Refining a minibinder against L-threonylcarbamoyladenylate synthase

The starting design was a 91-residue minibinder set against L-threonylcarbamoyladenylate synthase from Elusimicrobiota. Its third strand paired with a strand near the target's N-terminus, while its second helix and the preceding loop rested against a target helix. Nothing was measured at the bench, and every structure and outcome described here is a computational prediction.

Target sequence: MRKTLIFKTEEMTPEYMLLAAQALEKGAVAVLPTDTVYGIGTGAFCETAIAEIYRIKERPATSPLQILTGSLRQAHQVARFSPAAEKLAQAYWPGALTAIVPPSDKGKPLARGFAGLGIRVPGNTFLVKLLSLMQAPMACTSANLHGQPVLTDEKGILETFKGKVDYIFLGGTLSPTASSVVDLTGETPVLLREGGIARAALEQTMGLALQGKKEA

Starting binder sequence: VKSFKLKAPSKDPRFALAGVKRAAREFFEKIRENPDEPILRGTIEAPLPSARRLQAILDFLNELNEQGIGQIIIHTDGRLRIDLEYDRRLQ

Structure prediction before any mutation:
Amino acid sequence: MRKTLIFKTEEMTPEYMLLAAQALEKGAVAVLPTDTVYGIGTGAFCETAIAEIYRIKERPATSPLQILTGSLRQAHQVARFSPAAEKLAQAYWPGALTAIVPPSDKGKPLARGFAGLGIRVPGNTFLVKLLSLMQAPMACTSANLHGQPVLTDEKGILETFKGKVDYIFLGGTLSPTASSVVDLTGETPVLLREGGIARAALEQTMGLALQGKKEA
Amino acid sequence: VKSFKLKAPSKDPRFALAGVKRAAREFFEKIRENPDEPILRGTIEAPLPSARRLQAILDFLNELNEQGIGQIIIHTDGRLRIDLEYDRRLQ
Repeated sequence: MRKTLIFKTEEMTPEYMLLAAQALEKGAVAVLPTDTVYGIGTGAFCETAIAEIYRIKERPATSPLQILTGSLRQAHQVARFSPAAEKLAQAYWPGALTAIVPPSDKGKPLARGFAGLGIRVPGNTFLVKLLSLMQAPMACTSANLHGQPVLTDEKGILETFKGKVDYIFLGGTLSPTASSVVDLTGETPVLLREGGIARAALEQTMGLALQGKKEA
Repeated sequence: VKSFKLKAPSKDPRFALAGVKRAAREFFEKIRENPDEPILRGTIEAPLPSARRLQAILDFLNELNEQGIGQIIIHTDGRLRIDLEYDRRLQ
């Protein structure tokens, strides 16, 4: 049995934002708008809450959560950035770039056995403010049941998640921009998905060629 | 299913908790008054309180969960709206 606190993001006061940030750090589970789709997330080190997200979504344990931070400074606390990764982050964050980067010592638990973390400072003003009030990053994934369409409007979010999560933050109907995904864990950056940031722009920013999706 | 619009608390945010407590007592009275009804729903409206007072309301609502109110939905769209559901079949 779970009570759900529902906010409209446009009506959030700084006091309510801080209350929510503190709850997320203690393992509250929230559905919230991003610059792509609605996400479901919790404090990234809150293992019980992360397990709850996997149960709610019926998500395979083999599908890692994305790491969201409110700033590049917060991202540096949990991840190591090569010069190429730093250039991309400075050019495109907050925004539609997901960087797969090696964890720092503090970030190793977040990698969950993978070589890198998929990390982003999202291009959503409300979410950046919320993340900036948190001491830890957020672990997050799309707010939909596994195998079902992603949800972009408030009605679908409420029907699916009301009573199942601690918070729902309603940010209207989203016009999603897919993130571009770059693997920066190796010597040569690999473009895993071309989203809102084109390959040519990414290459120009880094001063490096990107490999396409490689089967290696 | 029977649904009740519970007595509205004061418009003063400082009394939101007291109003929510009074409305919750009314809801339990409706539960007792309708022993044959399998599902009862109640709606409480209150002014939107400060963050500290909201936390006090949330702590009180946790006590209602422990007393068998199975689903509590809280909206904060300009005012505080609390939807309660009691399902006698789950008790």

On the binder's strand, I72 and I74 made backbone hydrogen bonds to the target, I73 touched target K162, and T76 lay against target F7. Binder L48, P49, A51 and L54 gathered around Y16 of the target helix. Farther along the second helix, L58 covered target K3 and L5, and N62 hydrogen-bonded to K3. Each step was compared with the best design so far, called the reference.

The first step was S50L, at a binder loop serine that only grazed target Y16. The variant ranked worse and was dropped. It could not be placed on the target with confidence, and the serine's slight contact did not explain why.

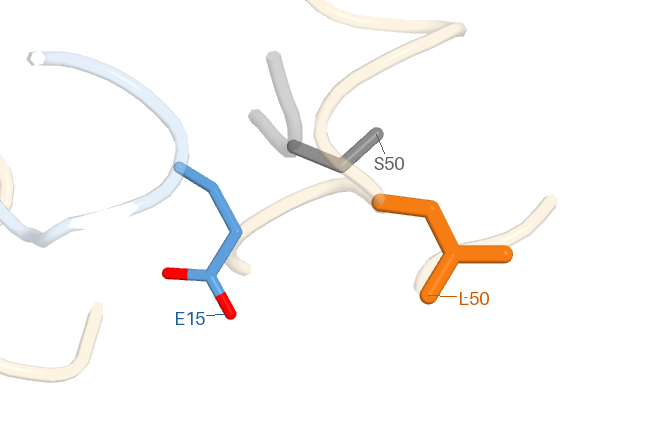
The S50L swap near target E15, with the old side chain in gray, the new one in orange and the target in blue. Each close-up shows one of several predicted models, with close polar atoms joined by dashes; only those that persist from model to model count as bonds in the text.

Next, A51V enlarged an alanine in the binder's second helix that sat against target E15 and Y16. This swap was predicted to be deleterious, so alanine stayed. No reliable pose emerged. Valine branches close to the backbone and favors helices less than alanine does, and either property may have mattered.

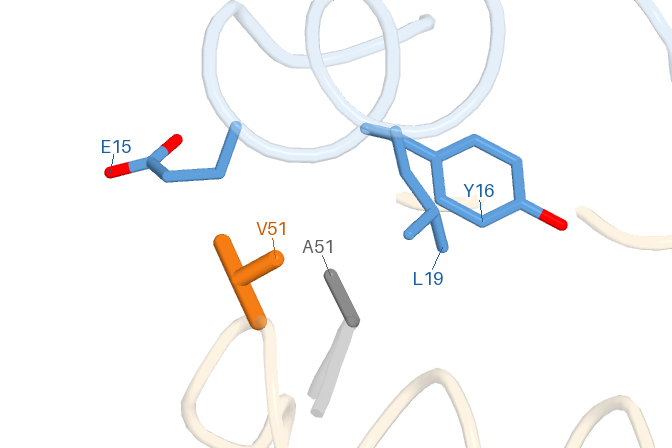
The A51V swap with target E15, Y16 and L19.

I74G removed a binder side chain that lay on target K3 and L5, at a position whose backbone bonded to T4 and I6. The design ranked far worse and was discarded. Its placement became uncertain, plausibly because glycine gave up nonpolar surface and loosened the pairing strand.

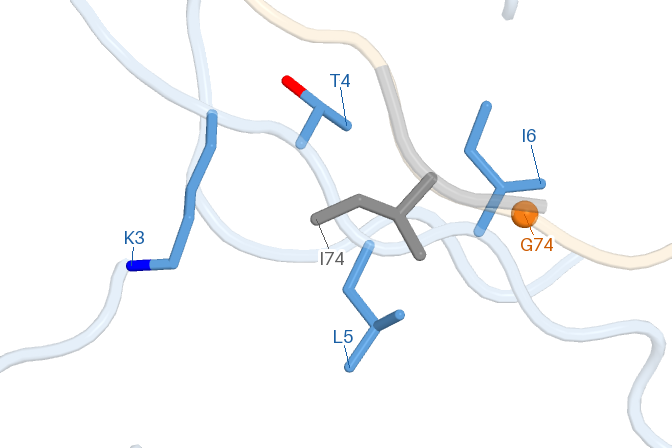
The I74G variant laid onto the earlier design's pose, with target K3, T4, L5 and I6.

The neighboring binder residue, a histidine that brushed target I6, was then changed by H75F. This variant ranked far better and became the reference. The phenylalanine nestled against target L5, F7 and Y16, and its backbone hydrogen-bonded to I6. A nonpolar ring probably suited this hydrophobic patch between the target's strand and helix better than the more polar histidine.

The pose also shifted. Binder Q71 now touched target K3 and paired with the backbone of T4, and binder I72 reached target M1. Binder I74 lost its backbone bond to I6, leaving I73 with the contacts that I74 had originally made.

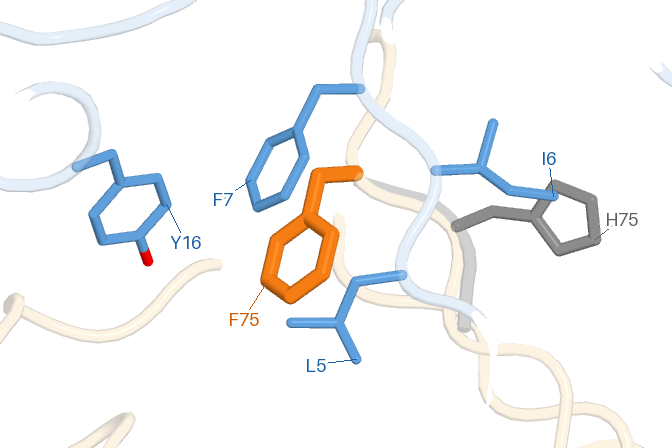
The H75F swap with target L5, I6, F7 and Y16.

In the shifted pose, binder A51 still touched target E15 and Y16, and its backbone hydrogen-bonded to E15. The next swap, A51Y, was expected to hurt and was not kept. Tyrosine contacted E15 and L19 but gave up both Y16 and the hydrogen bond, which suggested that the ring was too large for this close approach of the helices.

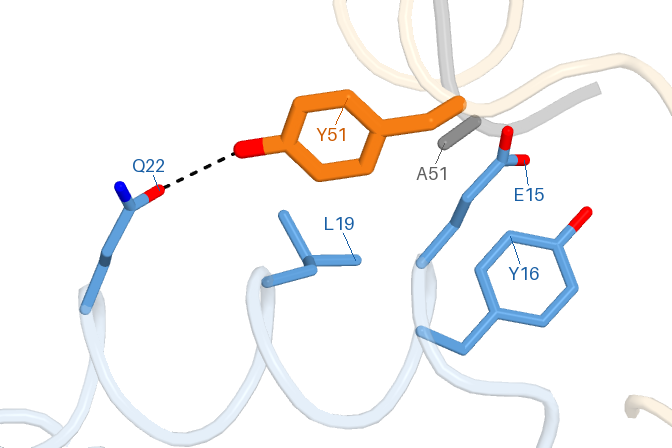
The A51Y swap with target E15, Y16, L19 and Q22.

L48F replaced the binder loop leucine that leaned on target Y16. It ranked worse, and leucine remained. Phenylalanine also contacted Y16, so the contacts gave no clear cause, although a broad, rigid ring may have fitted less comfortably.

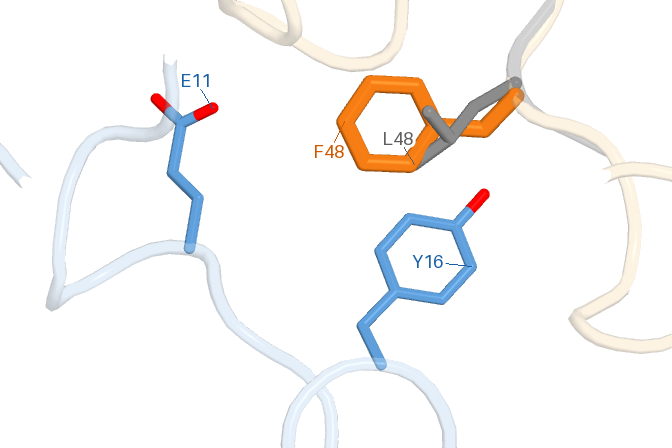
The L48F swap with target E11 and Y16.

The same leucine beside target Y16 was then exchanged for a charged residue by L48E. The prediction was neutral, and the reference stood. Glutamate maintained the Y16 contact, and binder A51 gained one with target L19. Its methylene groups may have stood in for leucine, which would make shape more important here than overall hydrophobicity.

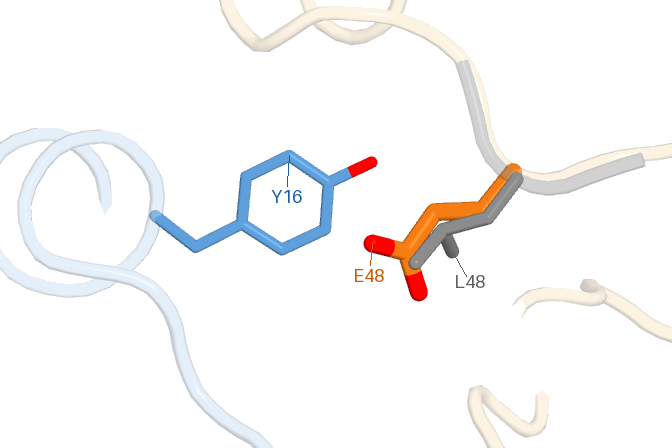
The L48E swap beside target Y16.

Q55N shortened a glutamine in the binder's second helix that scarcely reached target L19. The ranking was essentially unchanged, and the swap was not adopted. Asparagine made a similarly marginal contact, consistent with a position at the rim of the interface.

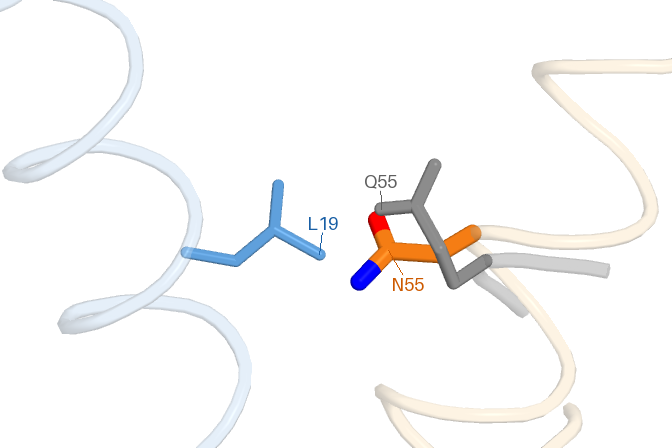
The Q55N swap near target L19.

The following step combined I73L and F75H. Binder I73 had rested on target K3 and L5 and paired with the backbone of T4 and I6, while F75 had occupied the L5, F7 and Y16 patch. Together the swaps were predicted to be strongly deleterious, and both were set aside. L73 only skimmed T4 and I6, H75 touched just I6, and positions 71, 73 and 75 all lost their backbone bonds to the target. Removal of phenylalanine was the likelier cause, given its earlier effect alone, but this step did not separate the two swaps.

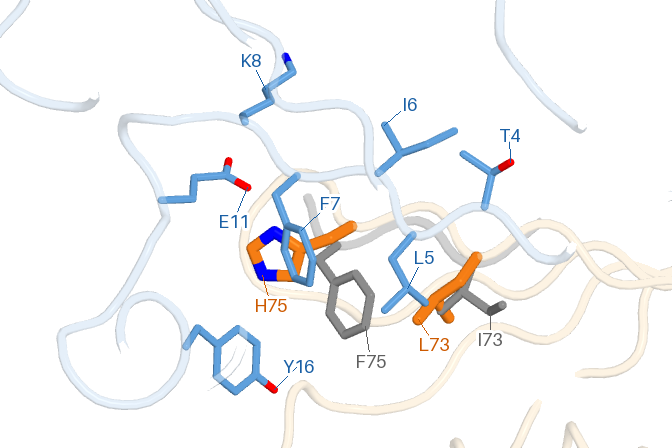
The F75H and I73L swaps with target T4 through K8, E11 and Y16.

Q71M altered the binder strand residue that lay along target K3 and bonded to the backbone of T4. It was predicted to be beneficial and joined H75F in the reference. Methionine kept the K3 contact, although the backbone bond was absent from this model. The contacts alone did not account for the gain, but a flexible nonpolar side chain may have matched the hydrocarbon stem of the lysine better.

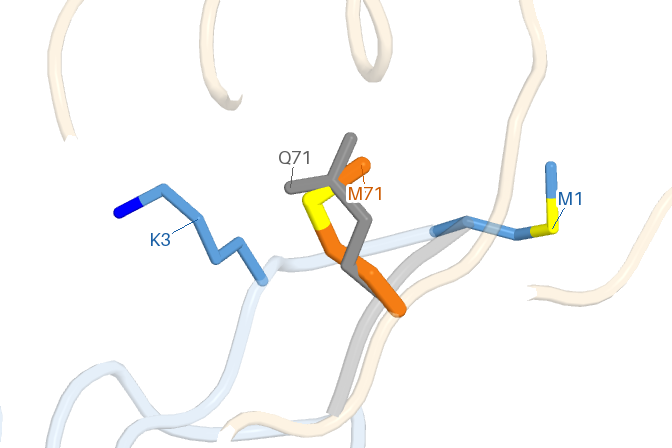
The Q71M swap with target M1 and K3.

G78I added a branched side chain to a binder loop glycine in faint contact with target E11. The variant ranked worse, so glycine was retained. Isoleucine found no consistent partner, and binder D77 lost its backbone hydrogen bond to E11. The loop may have needed a conformation that glycine adopts more easily.

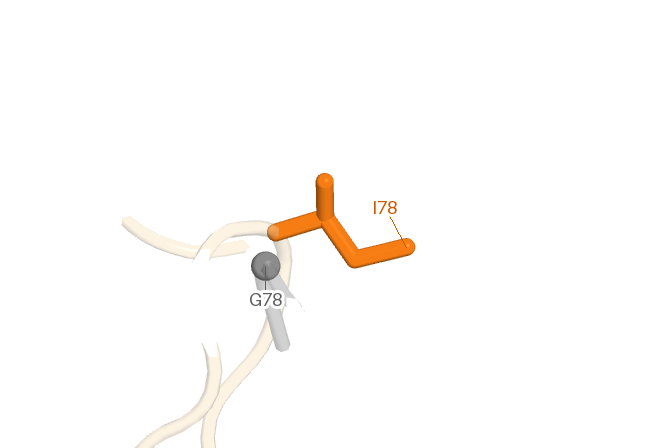
The G78I swap, with no target residue near enough to be drawn.

G68S and M71R were then made together. G68, in a binder loop, had no persistent contact with the target, whereas M71 lay against target K3. The pair was expected to hurt substantially and was rejected. The model gave no dependable placement. Arginine might have been repelled by the lysine, or serine might have strained the loop, and the two effects could not be distinguished.

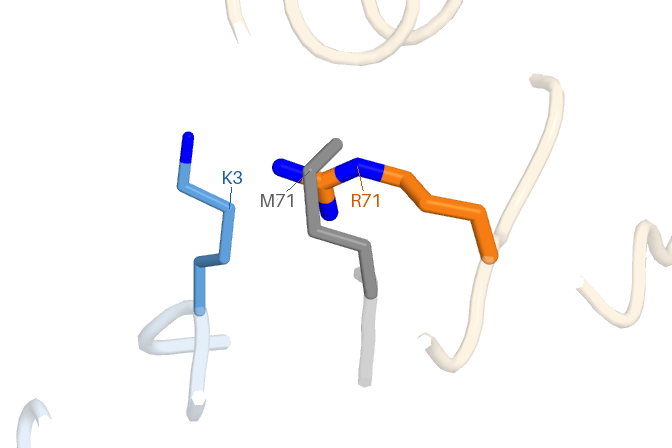
The M71R swap beside target K3.

Another pair, A51S and L61M, changed the binder's second helix. In the reference, A51 touched target E15, Y16 and L19, and L61 just reached target K3. This design ranked worse, and neither swap was carried forward. Serine held E15 and Y16 but lost L19, while methionine remained peripheral. Added polarity at position 51 may have been unfavorable, though L61M could also have contributed.

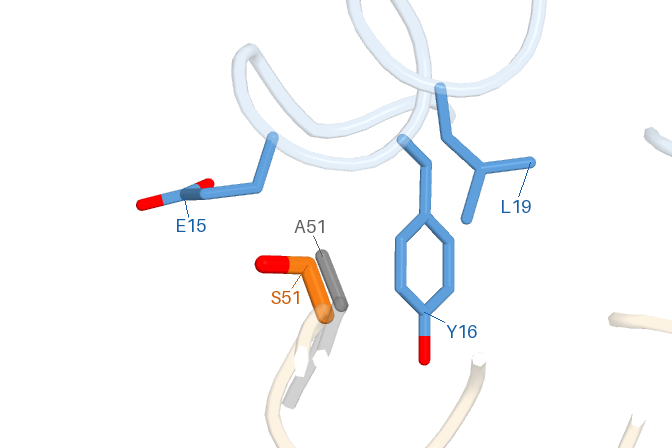
The A51S swap with target E15, Y16 and L19.

N65E was next combined with I73L. Binder N65 had hydrogen-bonded to the backbone of target M1, and I73 still lay on K3 and L5 while pairing with T4 and I6. The combination was expected to help and became the reference. E65 bonded to the backbone of target K3 instead, and L73 preserved the isoleucine's contacts, now with F75 present. A negative charge may have suited the target's basic N-terminal segment, but neither swap was tested alone, so the credit belonged to the pair.

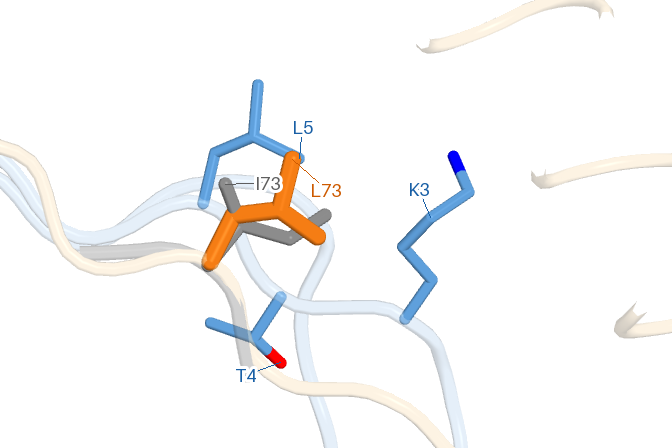
The I73L swap with target K3, T4 and L5.

L54S put a small polar residue in place of a binder helix leucine that pressed against target Y16. It was predicted to be deleterious, and leucine was kept. Serine still touched Y16 and even hydrogen-bonded to it, but that bond apparently did not repay the loss of nonpolar surface against the ring.

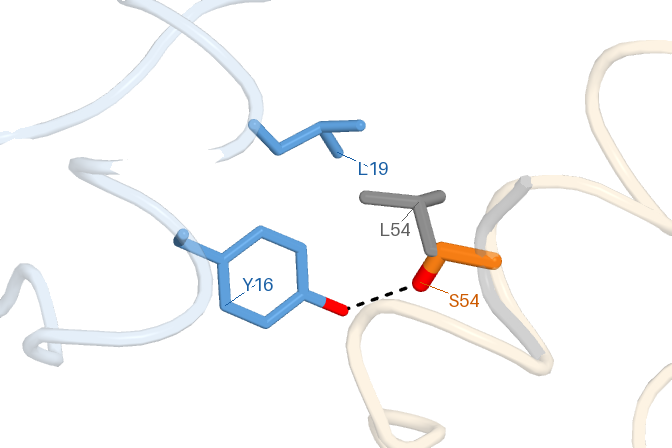
The L54S swap with target Y16 and L19.

The best design overall carried N65E, Q71M, I73L and H75F. It ranked far better than the start, and its interface was predicted with confidence.

Final binder sequence: VKSFKLKAPSKDPRFALAGVKRAAREFFEKIRENPDEPILRGTIEAPLPSARRLQAILDFLNELEEQGIGMILIFTDGRLRIDLEYDRRLQ

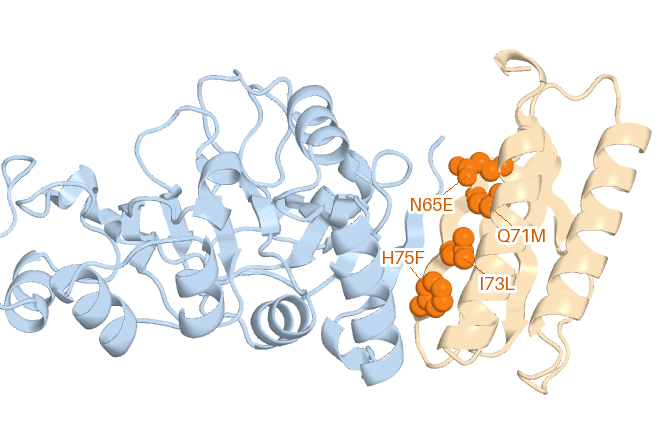
The final complex, with the target in pale blue, the binder in pale orange and side chains that differ from the start as orange spheres.

Against this target, the predictions favored a binder strand paired with the backbone of target T4 and I6, as positions 71, 73 and 75 were in the final model. Nonpolar side chains suited these alternating positions: methionine at 71 along target K3, leucine or isoleucine at 73 over K3 and L5, and above all phenylalanine at 75 against L5, F7 and Y16. Around target Y16, the favored binder had a small alanine at 51, leucine at 54, and leucine or glutamate at 48. Polar binder residues N62 and E65 supplied hydrogen bonds to target K3.

The predictions argued against histidine at binder position 75, glycine at 74, serine at 54, and the bulkier side chains tried at 48, 50, 51 and 78. Arginine at 71 and serine at 51 were also suspect, although each was seen only alongside another swap.